This antibody's target is a transcriptional regulator of the TraR/DksA family from Desulfovibrionaceae.

Target sequence: MNDADRDRMKRCLAEEMERCRAEIARLETTADPVAVDSAVGRLSRMDTLVNQGVSGQSLSKARRRLLLLDRALRNADYPGFGECVECGNPIPVKRLLLVPETEYCVHCAPE

Starting antibody, heavy then light variable domain, each numbered from its own first residue: VH: QVQLVQSGAELKKPGASVKLSCKASGYDFTEYGISWVKQATGQGLEWIGEILPFNDKTYYNEKFKGRATLTADKSTSTAYMELRSLRSEDSAVYFCARRGRGWSIAIWGTGTTVTVSS VL: DIQMTQSPSSLSASVGDRVTITCKASDHVSNFLAWYQQKPGQAPRLLISGASNLQTGVPSRFSGSGTGKDYTLTISSLQPEDFATYYCQQNVATPYTFGGGTKVEIK

The two are predicted to dock like this:
Amino acid sequence: MNDADRDRMKRCLAEEMERCRAEIARLETTADPVAVDSAVGRLSRMDTLVNQGVSGQSLSKARRRLLLLDRALRNADYPGFGECVECGNPIPVKRLLLVPETEYCVHCAPE
Amino acid sequence: QVQLVQSGAELKKPGASVKLSCKASGYDFTEYGISWVKQATGQGLEWIGEILPFNDKTYYNEKFKGRATLTADKSTSTAYMELRSLRSEDSAVYFCARRGRGWSIAIWGTGTTVTVSS
Amino acid sequence: DIQMTQSPSSLSASVGDRVTITCKASDHVSNFLAWYQQKPGQAPRLLISGASNLQTGVPSRFSGSGTGKDYTLTISSLQPEDFATYYCQQNVATPYTFGGGTKVEIK
């Protein structure tokens, strides 16, 4: 990966991390039981509990993504950055721009 | 052949400092991170931190931050760990290790035994 | 910090036994998990990276599996040279924490 593409990917990773942090903050507010108003009726409490459950799953997913983004940024200065961890082939920059946290090419990606 | 050769055993008193060395050979020192791992006698492994010799960026386990300092000398291909304010709990074998492309630790150093006693 | 809970802490087994060691993470580690073998007086040896990728020179009787938070090292037929302590490690997030270890001893 050339220096220009590396700098571009570092900026992309930092931007995605900031977006991911903002999403985590938003989800933490929704998942916080203290945010439930005690004056709200029983039906409103049921809706809040359902939303807290969905927000908990999304929060977990967002936290995992932040970990992967941070890991990618930590490794961005290494010469091997942007190589698939399974086959060793370069991951196309176009793919890295779409999924900057990936360590796999499309052929080796899990699933 | 890729090797990490560590400095010899150290005997220290509580409150002292120790600086351990890890000499790398057989590869481009700037291509991989160097991790440091503690193993107290009869205990498990504990990750201390990592240095990227390419840009001297460091990452620490918060448990050791403020007492451990990781450095690297690219001209001698040598990584260092300094541990300050030694306690008896710091008595352990300390490994340096090279992190591979798959981010697992594939190459381990020989280990340095540090003994802290009155 | 992601805690790695490894079980059992020790086991006794005979040559030829199938051995299973488990490692549970306090959060998803997305298959960024390694397994190490360590014999007394030696540095650890990497056996498996990426949860299931067998390292070059490691016998095929070793295998790794799992996803998310739950991972397993299996030795399909224990050999005399396999009596050692085994550690898992997550490498998704700093600090890169290890499991507490599993000592495999001769019965």

Every structure and every binding effect described here is a computed prediction; nothing has been measured.

Problem: Let's begin in the second binding loop of the heavy chain, CDR-H2. Should heavy Phe54Leu be considered a gain-of-binding variant?

Solution: No, predicted binding is neutral, so the starting antibody remains the best design so far. Heavy Phe54 packs against Asp77 of the target. In the mutant, Leu54 rests on target Pro79 instead, and the neighbouring heavy Leu52 covers Asp77. Heavy Arg99 loses its hydrogen bond to target Asn75. The likely reason for so little effect is that one greasy side chain replaces another, and neither offers the charged Asp77 a polar partner.

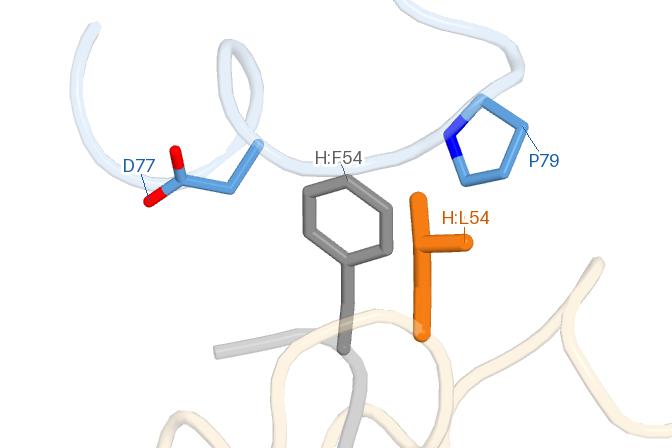
Close-up of heavy Phe54Leu with target residues Asp77 and Pro79; the old side chain is gray, the new one orange and the target blue. Throughout, dashed lines are the polar contacts of just the one model drawn; the description keeps to bonds found in a majority of the models.

Problem: Now we cross to the light chain and its first loop, CDR-L1. Identify the impact of light Phe32Lys on the binding strength of this binder.

Solution: Predicted binding strength is unaffected, and the best design so far keeps its phenylalanine. Light Phe32 lies over Leu68, Arg71 and Glu103 of the target. Lys32 still packs on Leu68 and Arg71, and it forms a salt bridge with Glu103. However, it also brings a positive charge close to Arg71, which is positive too. A fair inference is that the attraction to Glu103 and the repulsion from Arg71 roughly cancel.

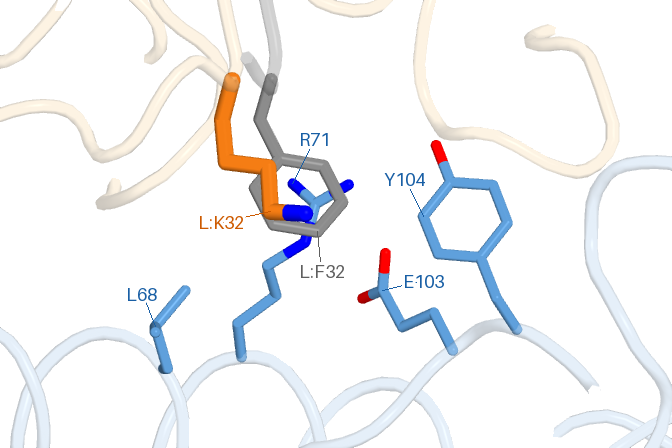
Close-up of light Phe32Lys with target residues Leu68, Arg71, Glu103 and Tyr104.

Problem: Back to the heavy chain, this time its first loop, CDR-H1, where a glycine gives way to a long, charged residue. True or false: with heavy Gly33Lys, the binder no longer binds the target as well as the best design so far.

Solution: True, it is predicted to bind less well, and the change is dropped. Heavy Gly33 has no side chain, and its backbone hydrogen-bonds to target Tyr78. For the mutant, the modelling settles on no trustworthy arrangement, so there are no new contacts to read. Size is the probable trouble: lysine puts a long side chain where glycine has none, at a point where the backbone itself meets the target.

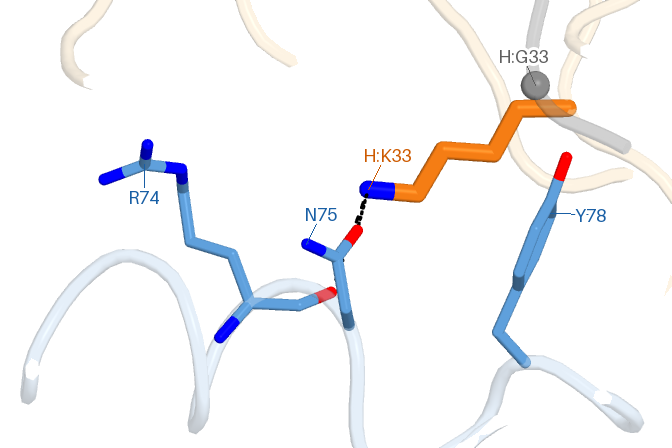
Close-up of heavy Gly33Lys with target residues Arg74, Asn75 and Tyr78.

Problem: Consider a change that removes a charge but hardly alters size, at the start of CDR-H2. Should heavy Glu50Gln be considered a gain-of-binding variant?

Solution: No, it is predicted to lose binding, and by a large margin. The best design so far keeps Glu50. That residue makes only slight contact with target Tyr78, and the mutant's pose is too uncertain to interpret. The contacts therefore don't explain so large a drop. All we can say is that the two side chains are similar in size, so the lost negative charge is the natural suspect.

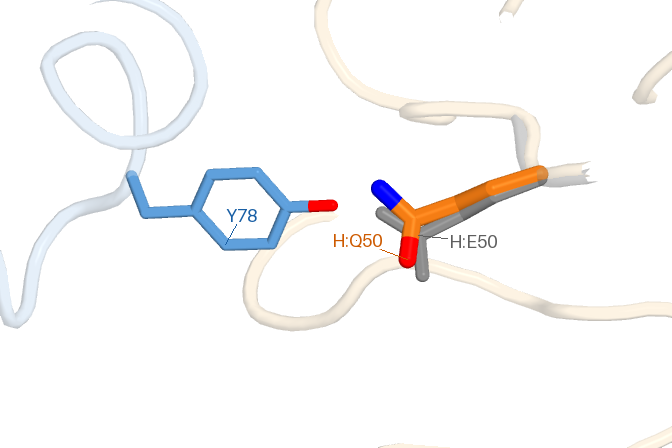
Close-up of heavy Glu50Gln beside target Tyr78, with the variant laid onto the earlier design's pose.

Problem: The next change goes the other way, adding a negative charge in the third light-chain loop, CDR-L3. Identify the impact of light Asn91Asp on the binding strength of this binder.

Solution: Predicted binding strength increases, and this mutant becomes the best design so far. Position 91 gives a backbone hydrogen bond to target Arg71 both before and after the change. What differs is the side chain, now acidic and next to a basic arginine, and that charge match is the likely benefit. The gain comes despite losses elsewhere: heavy Phe54 leaves Asp77, heavy Arg99 gives up its hydrogen bond to Asn75, and heavy Arg101 gives up its salt bridge with Glu83. Heavy Leu52 now packs on Asp77, and light Phe32 reaches target Glu101.

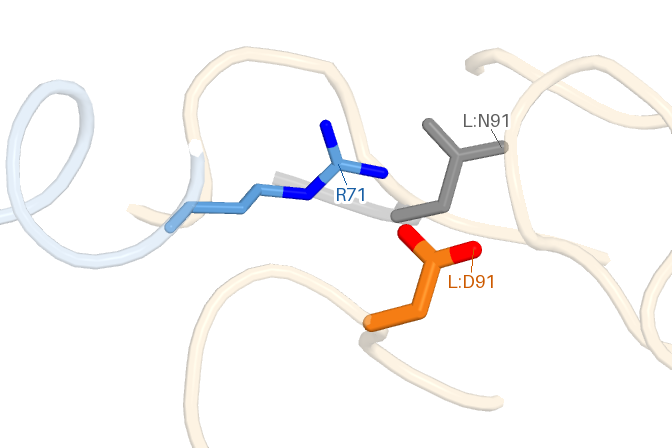
Close-up of light Asn91Asp with target residue Arg71.

Problem: Here three changes arrive together, two in the third heavy-chain loop, CDR-H3, and one in CDR-L3. True or false: with heavy Gly102Arg/heavy Trp103Tyr/light Thr94Ile, the binder no longer binds the target as well as the best design so far.

Solution: False; it is predicted to bind better, and all three changes are carried forward. Heavy Gly102 hardly meets the target, while Arg102 packs on Val85 and its side chain hydrogen-bonds to that residue's backbone. Heavy Trp103 packs on Arg71 and Asn75; Tyr103 covers Asn75, Tyr78 and Val85, and hydrogen-bonds to the backbone of Phe81. Light Ile94 stays on target Arg74, just as Thr94 does. The new polar contacts in CDR-H3 are a reasonable explanation, but the mutant can't tell us how much each change contributes.

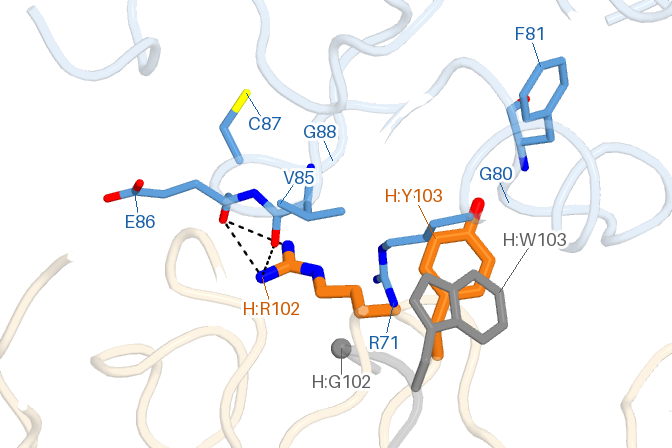
Close-up of heavy Trp103Tyr and Gly102Arg with target residues Arg71, Gly80, Phe81, Val85, Glu86, Cys87 and Gly88.

Problem: We return to light position 32, now with a polar, uncharged side chain. Should light Phe32Gln be considered a gain-of-binding variant?

Solution: No, it is predicted to lose binding, so Phe32 stays in the best design so far. Phe32 spans Leu68, Arg71 and Glu103 on the target. Gln32 keeps only Arg71, which it packs on and hydrogen-bonds. Heavy Arg102 does pick up a salt bridge with Glu103, but heavy Arg101 loses its hydrogen bond to the backbone of Pro79. Glutamine probably falls short because it has neither phenylalanine's broad greasy surface nor a charge to offer Glu103.

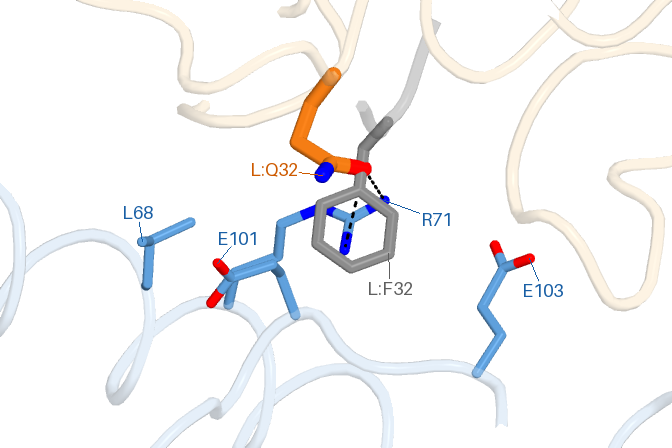
Close-up of light Phe32Gln with target residues Leu68, Arg71, Glu101 and Glu103.

Problem: One change in CDR-H2 shortens a side chain, and another in CDR-L1 adds an acid. Identify the impact of heavy Asn55Ser/light Asn31Asp on the binding strength of this binder.

Solution: Predicted binding strength decreases, and neither change is kept. Heavy Asn55 hydrogen-bonds to target Asp77; the smaller Ser55 only packs against it. Light Asn31 lightly touches Tyr104, and Asp31 holds no lasting contact. Heavy Arg101 also loses its hydrogen bond to the backbone of Pro79. The missing hydrogen bond to Asp77 fits the decline, though the pair leaves the blame unassigned.

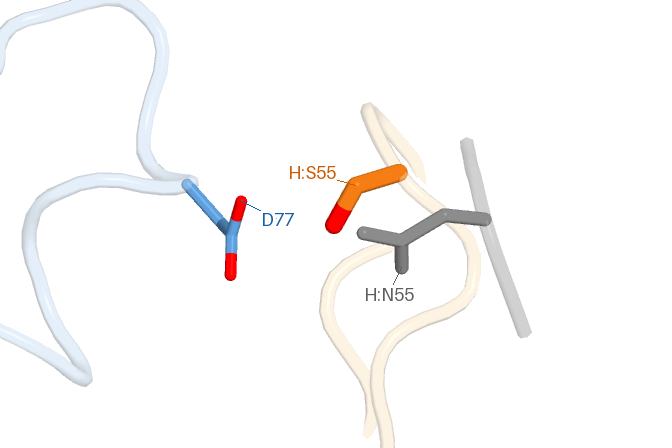
Close-up of heavy Asn55Ser with target residue Asp77.

Problem: Next come two heavy-chain changes, one in CDR-H2 that removes a hydroxyl and one in CDR-H3 that trades a charge for an aromatic ring. True or false: with heavy Tyr59Phe/heavy Arg99Tyr, the binder no longer binds the target as well as the best design so far.

Solution: False; it is predicted to bind just as well, though not better, so the best design so far is unchanged. Heavy Phe59 packs on target Arg74 as Tyr59 does. Heavy Arg99 hydrogen-bonds to Asn75 and Tyr78 but sits near the like-charged Arg71. Tyr99 gives up those bonds, hydrogen-bonds to Arg71 and still packs on Tyr78. Relief from the charge clash may pay for the lost bonds.

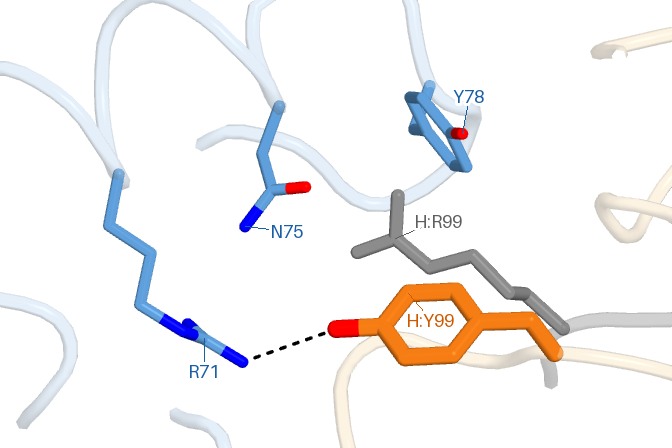
Close-up of heavy Arg99Tyr with target residues Arg71, Asn75 and Tyr78.

Problem: Two neighbouring light-chain positions change at once, one to a larger aromatic and one to no side chain at all. Should light Phe32Trp/light Asp91Gly be considered a gain-of-binding variant?

Solution: No, it is predicted to lose binding heavily, and both changes are discarded. In the best design so far, Phe32 packs on Leu68, Arg71 and Glu103, while Asp91 holds Arg71 through a backbone hydrogen bond and a salt bridge. The mutant yields no dependable pose, so its own contacts can't be compared. Glycine can't form that salt bridge, which probably accounts for part of the loss; tryptophan's share is unknown.

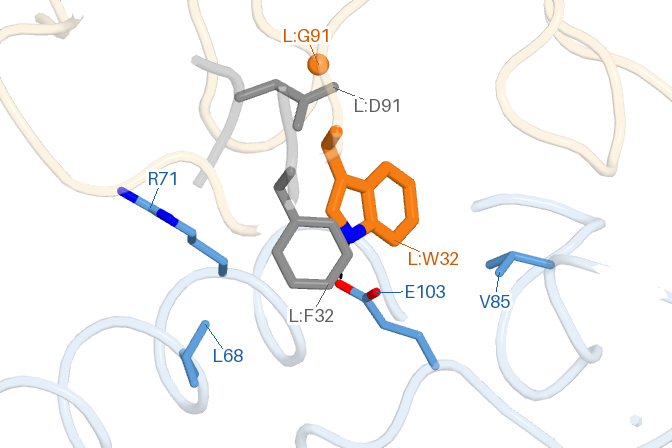
Close-up of light Phe32Trp and Asp91Gly with target residues Leu68, Arg71, Val85 and Glu103.

Problem: Now a tyrosine in each chain's third loop becomes a smaller, polar residue. Identify the impact of heavy Tyr103Asn/light Tyr96Gln on the binding strength of this binder.

Solution: Predicted binding strength decreases, and both tyrosines remain. Heavy Tyr103 packs on Asn75, Tyr78 and Val85 and hydrogen-bonds to the backbone of Phe81; Asn103 packs only on Arg71. Light Tyr96 hydrogen-bonds to target Arg74, and Gln96 finds no stable partner. Losing two aromatic rings' worth of surface is a plausible cause, but the two positions aren't tested apart.

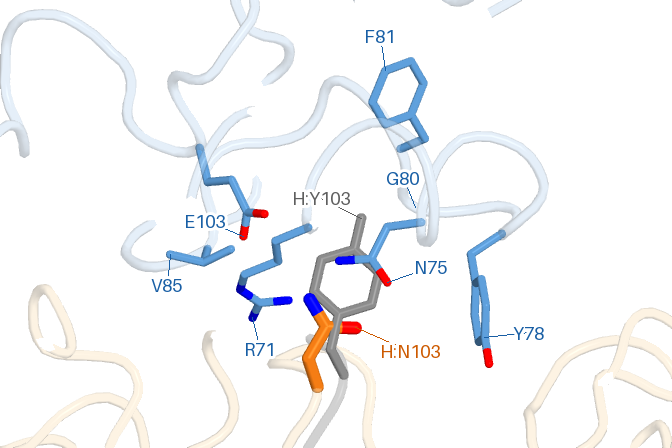
Close-up of heavy Tyr103Asn with target residues Arg71, Asn75, Tyr78, Gly80, Phe81, Val85 and Glu103.

Problem: Lysine returns at light position 32, this time beside a new arginine and with Asp91 already in place. True or false: with light Asn31Arg/light Phe32Lys, the binder no longer binds the target as well as the best design so far.

Solution: False; it is predicted to bind better, and both changes join the best design so far. Arg31, like Asn31, makes only slight contact with target Tyr104. Lys32 packs on Leu68 and Arg71 and forms a salt bridge with Glu103, again with its charge close to Arg71. Heavy Tyr103 now packs on Glu103 too. The same lysine alone is neutral in the starting antibody, so the gain may come from Arg31, from the altered surroundings or from the combination. Added positive charge near acidic Glu103 is a sensible, unproven reason.

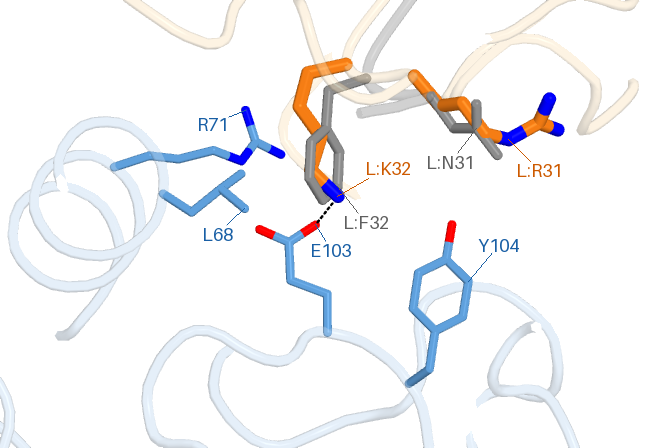
Close-up of light Phe32Lys and Asn31Arg with target residues Leu68, Arg71, Glu103 and Tyr104.

Problem: Heavy position 103 comes up again, on its own, with an acid in place of the ring. Should heavy Tyr103Glu be considered a gain-of-binding variant?

Solution: No, it is predicted to lose binding, and Tyr103 stays. That tyrosine packs on Arg71, Asn75, Tyr78 and Glu103, and hydrogen-bonds to the backbone of Gly80 and Phe81. Glu103 of the heavy chain keeps no steady contact with the target. The likely reason is the loss of the aromatic surface, and this single change shows that the position matters in its own right.

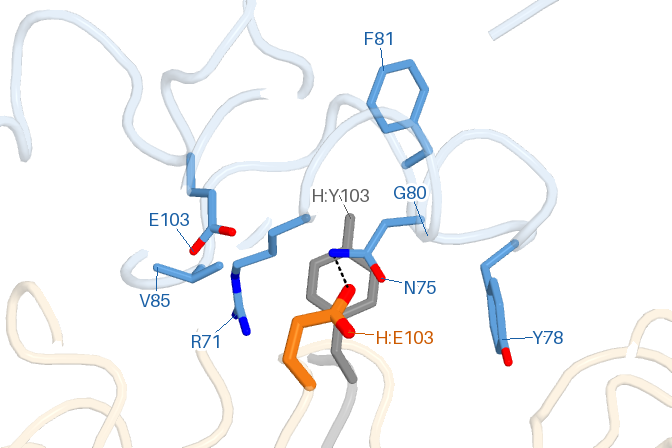
Close-up of heavy Tyr103Glu with target residues Arg71, Asn75, Tyr78, Gly80, Phe81, Val85 and Glu103.

Problem: Two CDR-H2 positions change in opposite senses, one gaining a positive charge and the other swapping positive for negative. Identify the impact of heavy Phe54Lys/heavy Lys57Glu on the binding strength of this binder.

Solution: Predicted binding strength increases, and the pair is carried forward in the best design so far. Neither Phe54 nor Lys57 has a steady contact beforehand. Lys54 packs on target Asp77 and hydrogen-bonds to its backbone, whereas Glu57 sits near Asp77 with the same charge. Heavy Leu52 moves off Tyr78. Lysine's positive charge suits Asp77, so it is the likelier source of the gain; the contacts show no benefit from Glu57, and the two aren't separated.

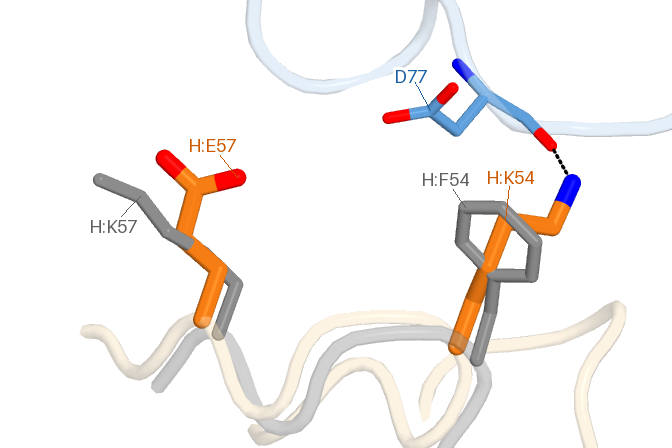
Close-up of heavy Phe54Lys and Lys57Glu with target residue Asp77.

Problem: Three side chains shrink together, in CDR-H1, CDR-H3 and CDR-L1. True or false: with heavy Tyr32Thr/heavy Arg102Asn/light Arg31Asn, the binder no longer binds the target as well as the best design so far.

Solution: True, it is predicted to bind far less well, and none of the changes is kept. Heavy Tyr32 packs on Tyr78 and Pro79, but Thr32 reaches only Pro79. Heavy Arg102 loses its packing on Val85 and its hydrogen bond to that residue's backbone, leaving Asn102 with a faint touch on Arg71. Light position 31 makes slight contact either way. Lys54 also lets go of Asp77. Shorter side chains probably cover less of the target, but the three losses can't be ranked.

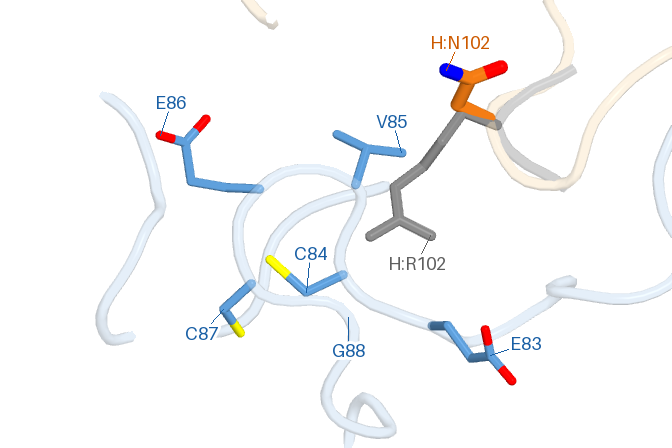
Close-up of heavy Arg102Asn with target residues Glu83, Cys84, Val85, Glu86, Cys87 and Gly88.

Problem: Finally, CDR-H3 gains a methyl group and CDR-L1 a longer polar side chain. Should heavy Gly100Ala/light Ser30Gln be considered a gain-of-binding variant?

Solution: No, it is predicted to lose binding, and the best design so far stands. Light Gln30 actually adds contacts, packing on Arg64 and Leu68 and hydrogen-bonding to the backbone of Arg64. The losses are in the heavy chain: Gly33 drops its backbone hydrogen bond to Tyr78, Tyr32 leaves Tyr78, and Lys54 lets go of the backbone of Asp77. The added bulk at position 100 may disturb this side, though the pair doesn't prove it.

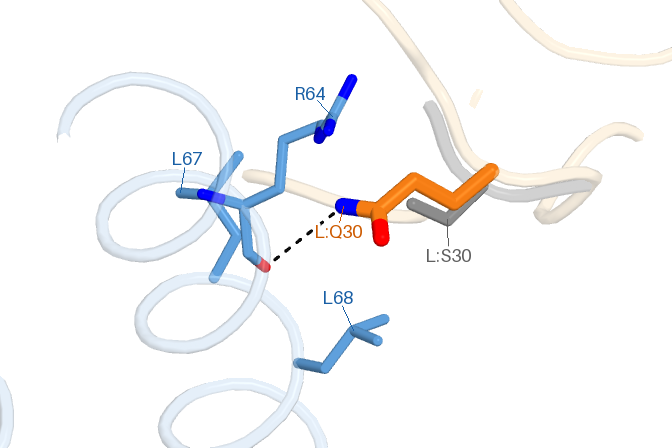
Close-up of light Ser30Gln with target residues Arg64, Leu67 and Leu68.

The overall best is therefore the mutant that gains heavy Phe54Lys/Lys57Glu, built on all the earlier changes carried forward. It is predicted to bind far better than the starting antibody.

Final antibody, heavy then light variable domain: VH: QVQLVQSGAELKKPGASVKLSCKASGYDFTEYGISWVKQATGQGLEWIGEILPKNDETYYNEKFKGRATLTADKSTSTAYMELRSLRSEDSAVYFCARRGRRYSIAIWGTGTTVTVSS VL: DIQMTQSPSSLSASVGDRVTITCKASDHVSRKLAWYQQKPGQAPRLLISGASNLQTGVPSRFSGSGTGKDYTLTISSLQPEDFATYYCQQDVAIPYTFGGGTKVEIK

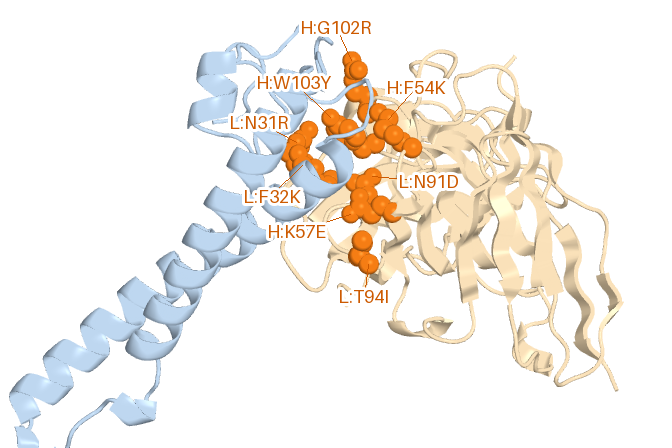
The whole final complex, with the target pale blue, the binder pale orange and the side chains that differ from the start shown as orange spheres.

So what does this target want from a binder? The predictions favor matching charges along its helix and the loops beside it. Near target Arg71, they favor an acid at light 91: aspartate beats asparagine on its own. Near Glu103, lysine at light 32 is at least tolerated and features in a gain, while glutamine loses. Near Asp77, lysine at heavy 54 looks promising, though it is tested only alongside Glu57; leucine there does no better than phenylalanine.

At heavy 103 they favor an aromatic ring that can cover Asn75 and its surroundings: glutamate fails alone, and asparagine fails in a pair. Arginine at heavy 102, tyrosine at heavy 32 and light 96, and asparagine at heavy 55 all look worth keeping, but only combined changes support them. Heavy 99 is more forgiving, since arginine and tyrosine come out level.

The predictions also advise against a bulky side chain at heavy Gly33, whose backbone meets Tyr78, and against neutralizing heavy Glu50, even though its contacts don't say why.